Design review: a minibinder against the LRRCT domain of Internalin A

The binder covers an exposed strand edge near the end of the target chain, along with a neighbouring patch of loops rich in aromatic side chains. The target is the LRRCT domain of Internalin A from Listeria monocytogenes serovar 1/2a, and the binder is a 67-residue miniprotein. Nothing here has been measured: both the structures and the changes in binding are computer predictions.

Target sequence: AWTNAPVNYKANVSIPNTVKNVTGALIAPATISDGGSYTEPDITWNLPSYTNEVSYTFSQPVTIGKGTTTFSGTVTQPLKAIFNVKFHVD

Starting binder sequence: SIAERIKEKIKEKFKERYGVNLSDKDIKVVKDGSSNIYELNLSMTKLGHIEISEILNVILEAIKEVQ

Structure prediction before any mutation:
């Protein structure tokens, strides 16, 4: 399991998929929390209310010698309880 | 200041509309240098039950009322 450094909450969060197989190719997420979507290399969420973290999983069958096992895990992205916006005042 | 007036209006609106009491540790509004650009920093710890679109509406209304 892996936990990224926290970033501020946003309504639209996008982070890169960093999970690679032994050849260096990205492994598409198996599941994505909170209704997020994947367009390689980015995982994107629309979060209409504050959500304290989002996550995705990966699961890849691999063959080791004559056996088979599963390379799997969870990547977690914490979201700080801070909303930041810039605006213009005339 | 405009920044202080916007901050206080936002606090007032969240109290009136949602019953949420924001303190100065929950909200900061600062002018970005000498420009007409301002930055809002808002803690979400008391606001997690409110959709972000409604929070943005409160902010917009407060800005309009201060001008």
């Amino acid at each position: 399991a892996w936990t990224n450094a926290p970033v501020n909450y946003k309504a639209n969060v996008s982070i890169p998929n960093t999970v690679k197989n032994v050849t260096g190719a990205l492994i598409a997420p198996a599941t994505i929390s909170d209704g997020g979507s994947y367009t390689e290399p980015d995982i994107t969420w629309n979060l209409p209310s504050y959500t304290n973290e989002v996550s995705y999983t990966f699961s890849q069958p691999v063959t080791i010698g004559k056996g088979t096992t599963t390379f799997s895990g969870t990547v977690t992205q914490p979201l700080k309880a801070i909303f930041n916006v810039k605006f213009h005042v005339d | 200041s405009i920044a202080e007036r916007i901050k206080e209006k936002i606090k007032e609106k969240f109290k009136e509309r949602y019953g949420v009491n924001l303190s100065d540790k929950d909200i900061k509004v600062v002018k970005d240098g000498s420009s007409n650009i301002y930055e809002l920093n808002l803690s979400m710890t008391k606001l997690g039950h409110i959709e972000i679109s409604e929070i943005l509406n409160v902010i917009l209304e407060a800005i309009k009322e201060v001008q």

At the start, the binder's second strand pairs with the target's edge. Binder residues Asn36, Tyr38, Leu40, Leu42 and Met44 form backbone hydrogen bonds with target Val89, Phe87, Val85, Phe83 and Ala81, respectively. From the binder's helices, Ile6 and Ile63 rest on target Phe87, Leu56 meets target Phe83, and Ile52 sits among target Tyr9, Pro48 and Phe83. Each candidate is made from the running best, initially this design, and compared with it. All mutations are in the binder.

1. Aspartate 32 to glutamate, together with asparagine 41 to glutamine, makes the modelled interaction slightly stronger. Each mutation lengthens a side chain by one carbon. In a binder loop, Glu32 keeps the salt bridge to target Lys86 and now also lies against it. On the pairing strand, Gln41 reaches target Ile82, which Asn41 only grazed. Elsewhere, binder Ile37 leaves target Lys86, and some contact with target Asn84 is lost. The extra reach may account for the gain, though neither mutation can be credited alone. Both are carried forward.

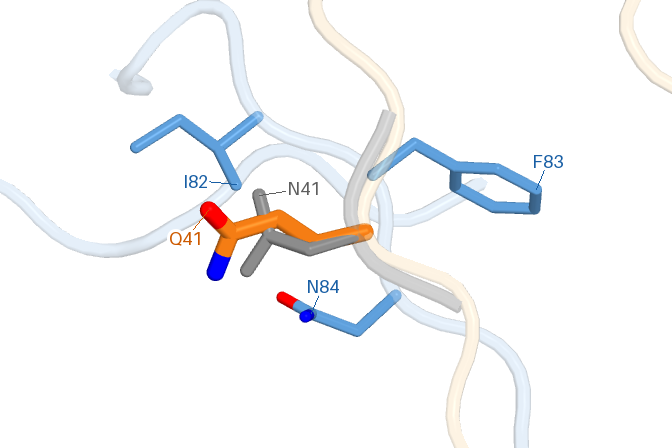
Asparagine 41 to glutamine beside target Ile82, Phe83 and Asn84, with the old side chain in gray, the new one in orange and the target's residues in blue. Throughout, dashed lines are the polar contacts of just the one model drawn; the text goes by what most predictions agree on, which may be fewer bonds.

2. With glutamine 41 to aspartate and glutamate 54 to aspartate, the modelled interaction gets far weaker. Binder Gln41 rested on target Ile82, while Glu54, in the binder's second helix, had no lasting contact. The mutant cannot be placed reliably, so its contacts are unknown. Aspartate is generally a poor former of both strands and helices, and either mutation could be responsible. Neither is kept.

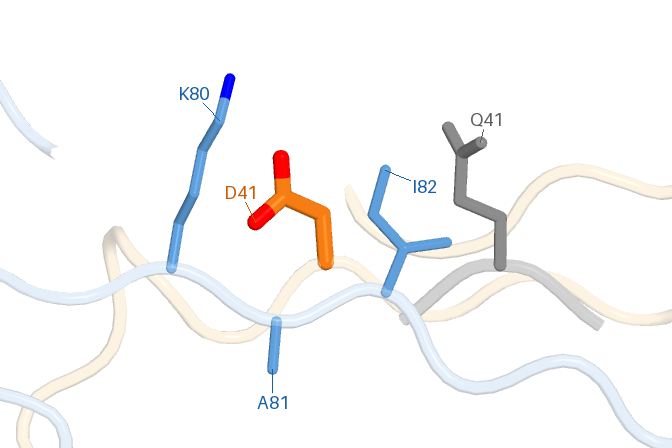
Glutamine 41 to aspartate, with the old binder laid onto the new pose, near target Lys80, Ala81 and Ile82.

3. Glutamate 32 to tryptophan leaves the modelled interaction about the same. The indole still lies against target Lys86 but cannot form the salt bridge. Binder Ile37 regains contact with that lysine as binder Glu39 loses its own. The charge pair therefore seems replaceable, perhaps because a broad ring against the lysine compensates. The running best retains Glu32.

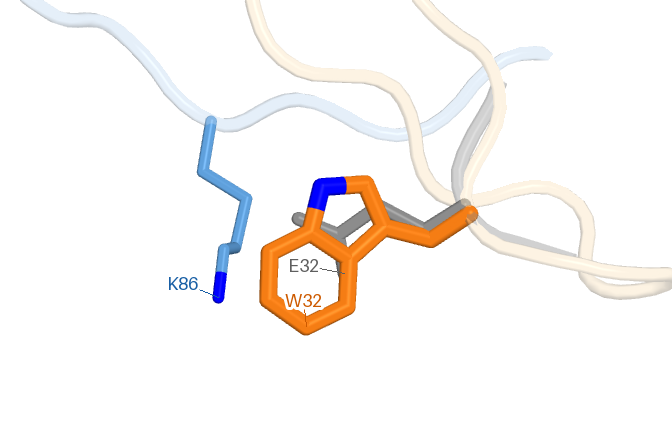
Glutamate 32 to tryptophan next to target Lys86.

4. Asparagine 36 to histidine and glycine 48 to lysine produce no real change in the modelled interaction. Both sit in binder loops. His36 preserves the backbone bond to target Val89, adds a further hydrogen bond to that residue's backbone and leans on target His88. Binder Lys48 reaches target Tyr50, which the glycine hardly met, while binder Gln67 loses touch with target Val89. Added contacts from loops may be too exposed or mobile to count for much. The candidate is set aside.

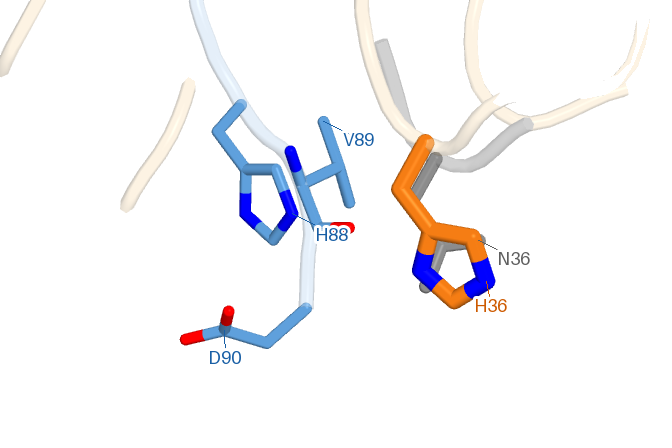
Asparagine 36 to histidine with target His88, Val89 and Asp90.

5. Mutating glutamate 39 to leucine strengthens the modelled interaction slightly. On the pairing strand, Glu39 made a hydrogen bond to target Asn84 and lay against target Lys86, whereas Leu39 only brushes target Val85 in this structure. Its binder neighbours do more: Ile37 meets target Lys86, Leu40 meets target Phe87, and Gln41 now bonds to target Asn84, although binder Ile2 leaves target Val89. The benefit may be indirect, with leucine helping the strand settle against the target. Leu39 joins the running best.

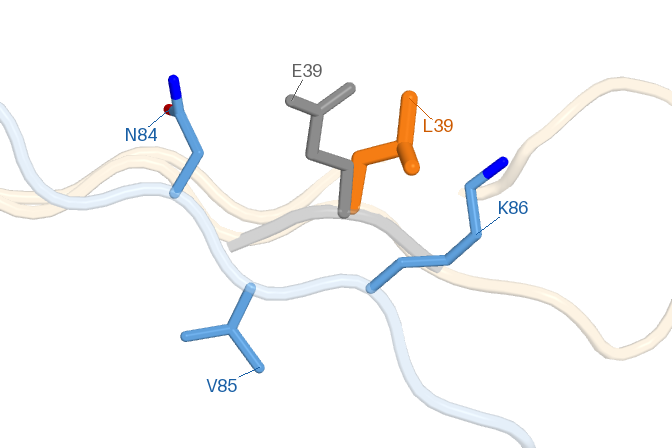
Glutamate 39 to leucine opposite target Asn84, Val85 and Lys86.

6. Serine 43 to asparagine, combined with isoleucine 52 to leucine, weakens the modelled interaction. Binder position 43 scarcely reaches target Ala81 with either side chain. In the second helix, Leu52 keeps the backbone bond to target Pro48 and the contacts with target Tyr9 and Phe83, but its packing shifts from target Pro48 to Ala11. New contacts elsewhere, with target Phe87, His88 and Val89, do not rescue the candidate. Moving the side chain's branch point may spoil the fit, but the two mutations are not separated. Both are dropped.

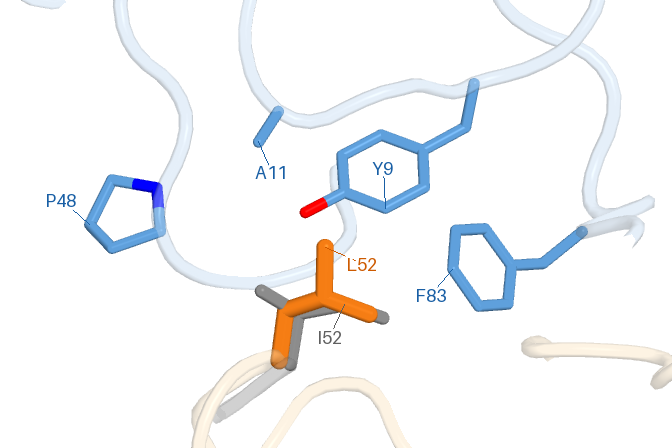
Isoleucine 52 to leucine among target Tyr9, Ala11, Pro48 and Phe83.

7. After isoleucine 37 to phenylalanine, the modelled interaction is about as strong as before. This strand residue already lay against target Lys86, and the ring extends its reach to target His88. Binder Ile2 and Val29 also pick up target Val89 and Phe87, respectively. The contacts do not explain why the added coverage brings no gain. Ile37 stays.

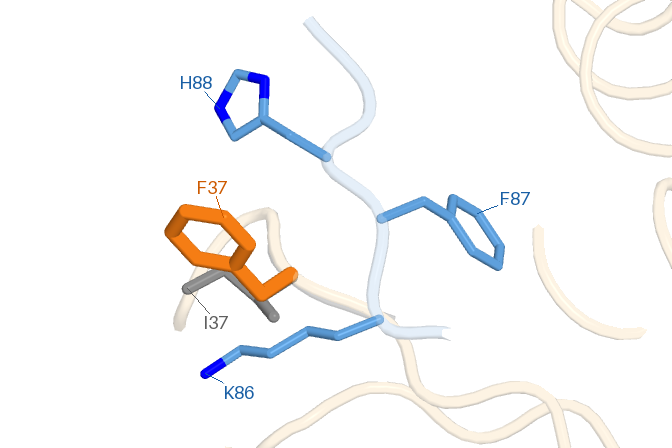
Isoleucine 37 to phenylalanine alongside target Lys86, Phe87 and His88.

8. Glutamate 51 to tyrosine makes the modelled interaction stronger. In the loop just before the binder's second helix, the glutamate only skimmed target Pro48 and Ser49. The tyrosine rests on that proline, with no other contact changing. Aromatic rings pair well with proline, whose ring hydrogens interact favorably with an aromatic face, and such packing is a likely source of the gain. This candidate becomes the running best.

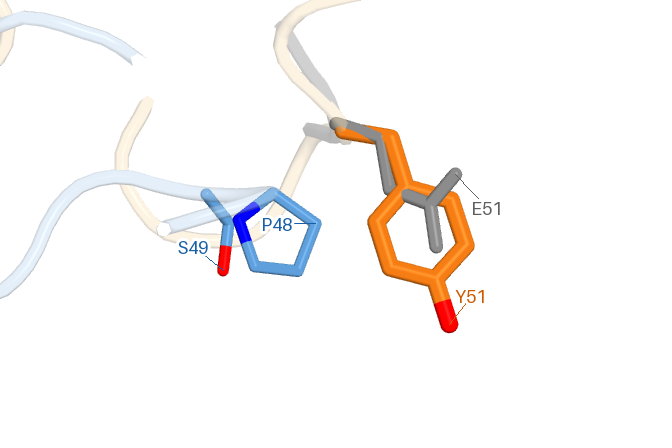
Glutamate 51 to tyrosine beside target Pro48 and Ser49.

9. With tyrosine 51 to proline, the modelled interaction gets weaker. Like the earlier glutamate, binder Pro51 makes only glancing contact with target Pro48 and Ser49. Binder Leu39 and Met44 also lose the contacts they have in the running best with target Lys86 and Tyr9, while binder Asn36 gains packing against target Val89. The result supports a role for the aromatic ring, though proline may also constrain the loop. Tyr51 is retained.

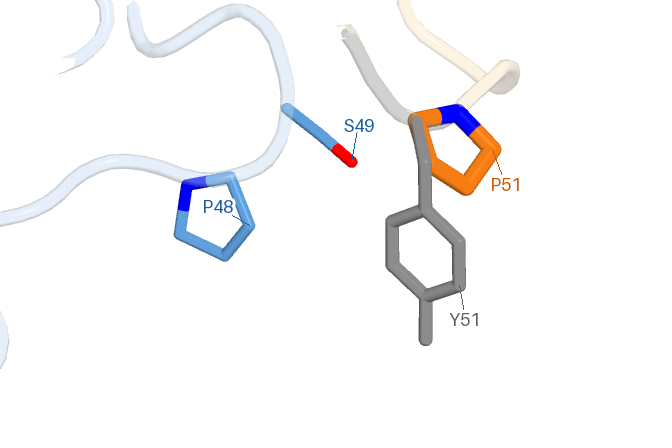
Tyrosine 51 to proline beside target Pro48 and Ser49.

10. Pairing isoleucine 37 to phenylalanine with tyrosine 51 to proline gives a weaker modelled interaction. Binder Phe37 spans target Lys86 and His88, but position 51 again gives up its hold on target Pro48, and binder Met44 parts from target Tyr9. Since the proline is harmful alone and the phenylalanine was neutral, the proline is the probable cause. The running best is unchanged.

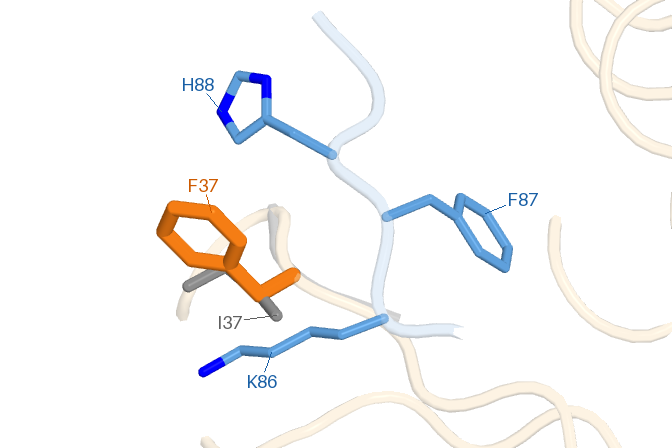
Isoleucine 37 to phenylalanine near target Lys86, Phe87 and His88.

11. Isoleucine 37 to phenylalanine alone, now with binder Tyr51 in place, leaves the modelled interaction essentially level. The ring again adds target His88 to the contact with target Lys86. Binder Asn36 and Gln67 gain hydrogen bonds to target Asp90, and binder Met44 loses target Tyr9. A larger side chain here appears tolerated without being useful, and it is not adopted.

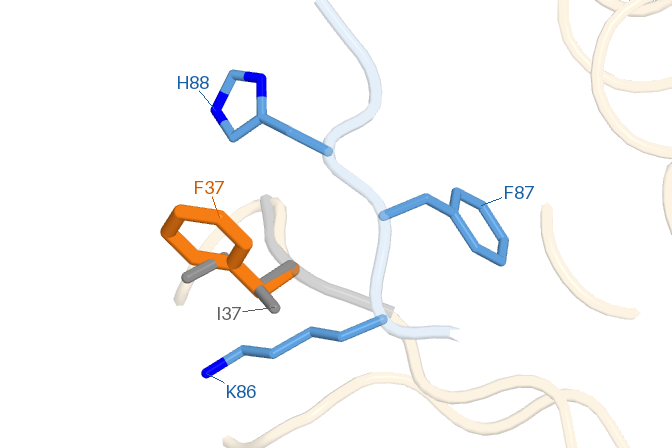
Isoleucine 37 to phenylalanine, shown with target Lys86, Phe87 and His88.

12. Under isoleucine 50 to valine and isoleucine 52 to valine, the modelled interaction holds about steady. Binder loop position 50 remains at the fringe, near target Ser49. Val52 trades packing on target Pro48 for target Ala11 and keeps its other contacts, while binder Leu42 and Ile55 close in on target Phe83. Leucine made the same trade in a candidate that fared worse, so that trade alone seems not to decide the outcome. Valine's small size and isoleucine-like branching at the beta carbon may matter more. Neither mutation is carried forward.

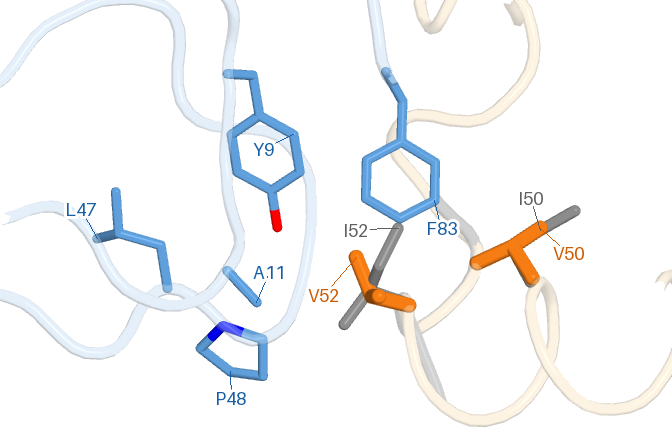
Isoleucine 52 to valine and isoleucine 50 to valine, with target Tyr9, Ala11, Leu47, Pro48 and Phe83.

13. Isoleucine 6 to threonine and serine 43 to histidine together weaken the modelled interaction. In the binder's first helix, Ile6 lay against target Phe87, which the smaller, polar threonine hardly reaches. Binder His43 gains a contact with target Ile82 that the serine lacked, and binder Met44 loses target Tyr9. Reduced hydrophobic cover on target Phe87 is a plausible cause, although the histidine could contribute. The candidate is not kept.

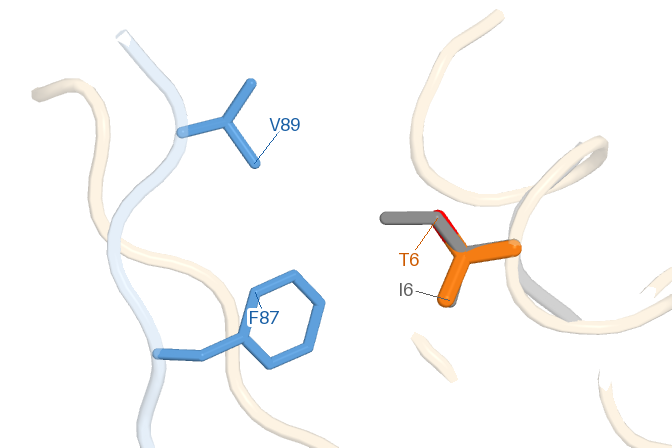
Isoleucine 6 to threonine near target Phe87 and Val89.

14. Leucine 42 to tyrosine with glutamine 67 to valine makes the modelled interaction much weaker. Binder Leu42 was paired through its backbone with target Phe83, whereas the binder's terminal Gln67 only grazed target Val89. No dependable arrangement of the complex emerges for the mutant. A bulky tyrosine may crowd the space between the pairing strand and the helix, but the valine cannot be excluded as a cause. Both mutations are discarded.

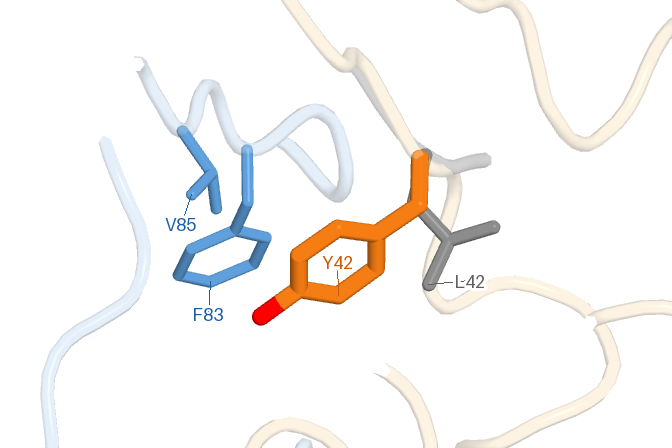
Leucine 42 to tyrosine with target Phe83 and Val85.

15. On mutating isoleucine 52 to phenylalanine, the modelled interaction becomes far weaker. Binder Phe52 retains the backbone bond to target Pro48 and touches target Tyr9, Ala11 and Phe83, losing the packing against the proline. Binder Gln41 gains packing against target Asn84. Leucine and valine have the same partners at position 52, so the contacts do not explain the size of the loss. The site probably has too little room for an aromatic ring. Ile52 remains.

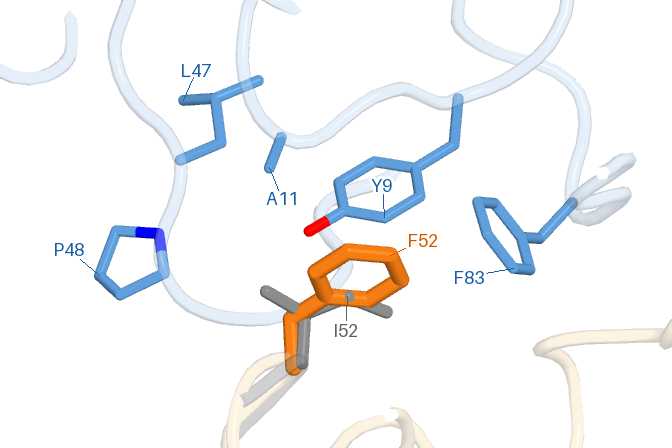
Isoleucine 52 to phenylalanine among target Tyr9, Ala11, Leu47, Pro48 and Phe83.

16. Asparagine 36 to phenylalanine has little effect on the modelled interaction. Either residue holds target Val89 through a backbone hydrogen bond, and the ring finds no partner of its own. Binder Leu39 shifts from target Lys86 to Asn84. As the histidine variant also suggests, this loop position seems to contribute mainly through its backbone. Asn36 is kept.

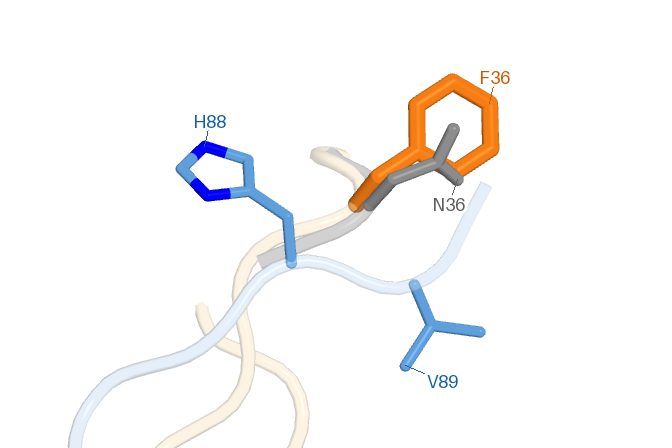
Asparagine 36 to phenylalanine beside target His88 and Val89.

The best design overall is candidate 8, which carries aspartate 32 to glutamate, glutamate 39 to leucine, asparagine 41 to glutamine and glutamate 51 to tyrosine. Its modelled interaction is far stronger than that of the starting design, and its interface is predicted with moderate confidence.

Final binder sequence: SIAERIKEKIKEKFKERYGVNLSDKDIKVVKEGSSNIYLLQLSMTKLGHIYISEILNVILEAIKEVQ

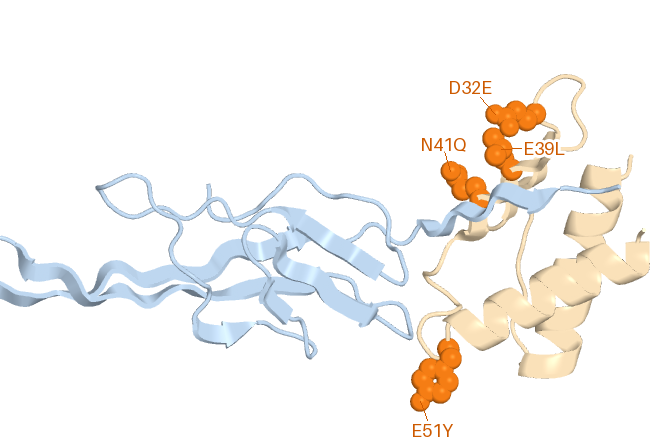
The whole final complex, with the target in pale blue, the binder in pale orange and the side chains that differ from the start as orange spheres.

Against this target, the predictions favor a binder that pairs with the edge from target Ala81 to Val89, using the backbone of binder positions 36, 38, 40, 42 and 44, and covers the adjoining surface with hydrophobic side chains. Binder Ile6, Tyr38 and Ile63 surround target Phe87, while binder Met44, Ile52 and Leu56 surround target Phe83. The clearest single gain comes from tyrosine at binder position 51, against target Pro48. Next to it, position 52 appears to need a compact, beta-branched residue such as isoleucine or valine. Leucine at 39 helps slightly, as does the combination of glutamate at 32 and glutamine at 41.

Larger rings at binder positions 32, 36 and 37 are tolerated but bring no predicted gain. The predictions disfavor phenylalanine at 52 and proline in place of Tyr51. Threonine at 6, aspartate at 41, tyrosine at 42 and leucine at 52 are also best avoided, though the evidence against each comes only from a candidate with a second mutation.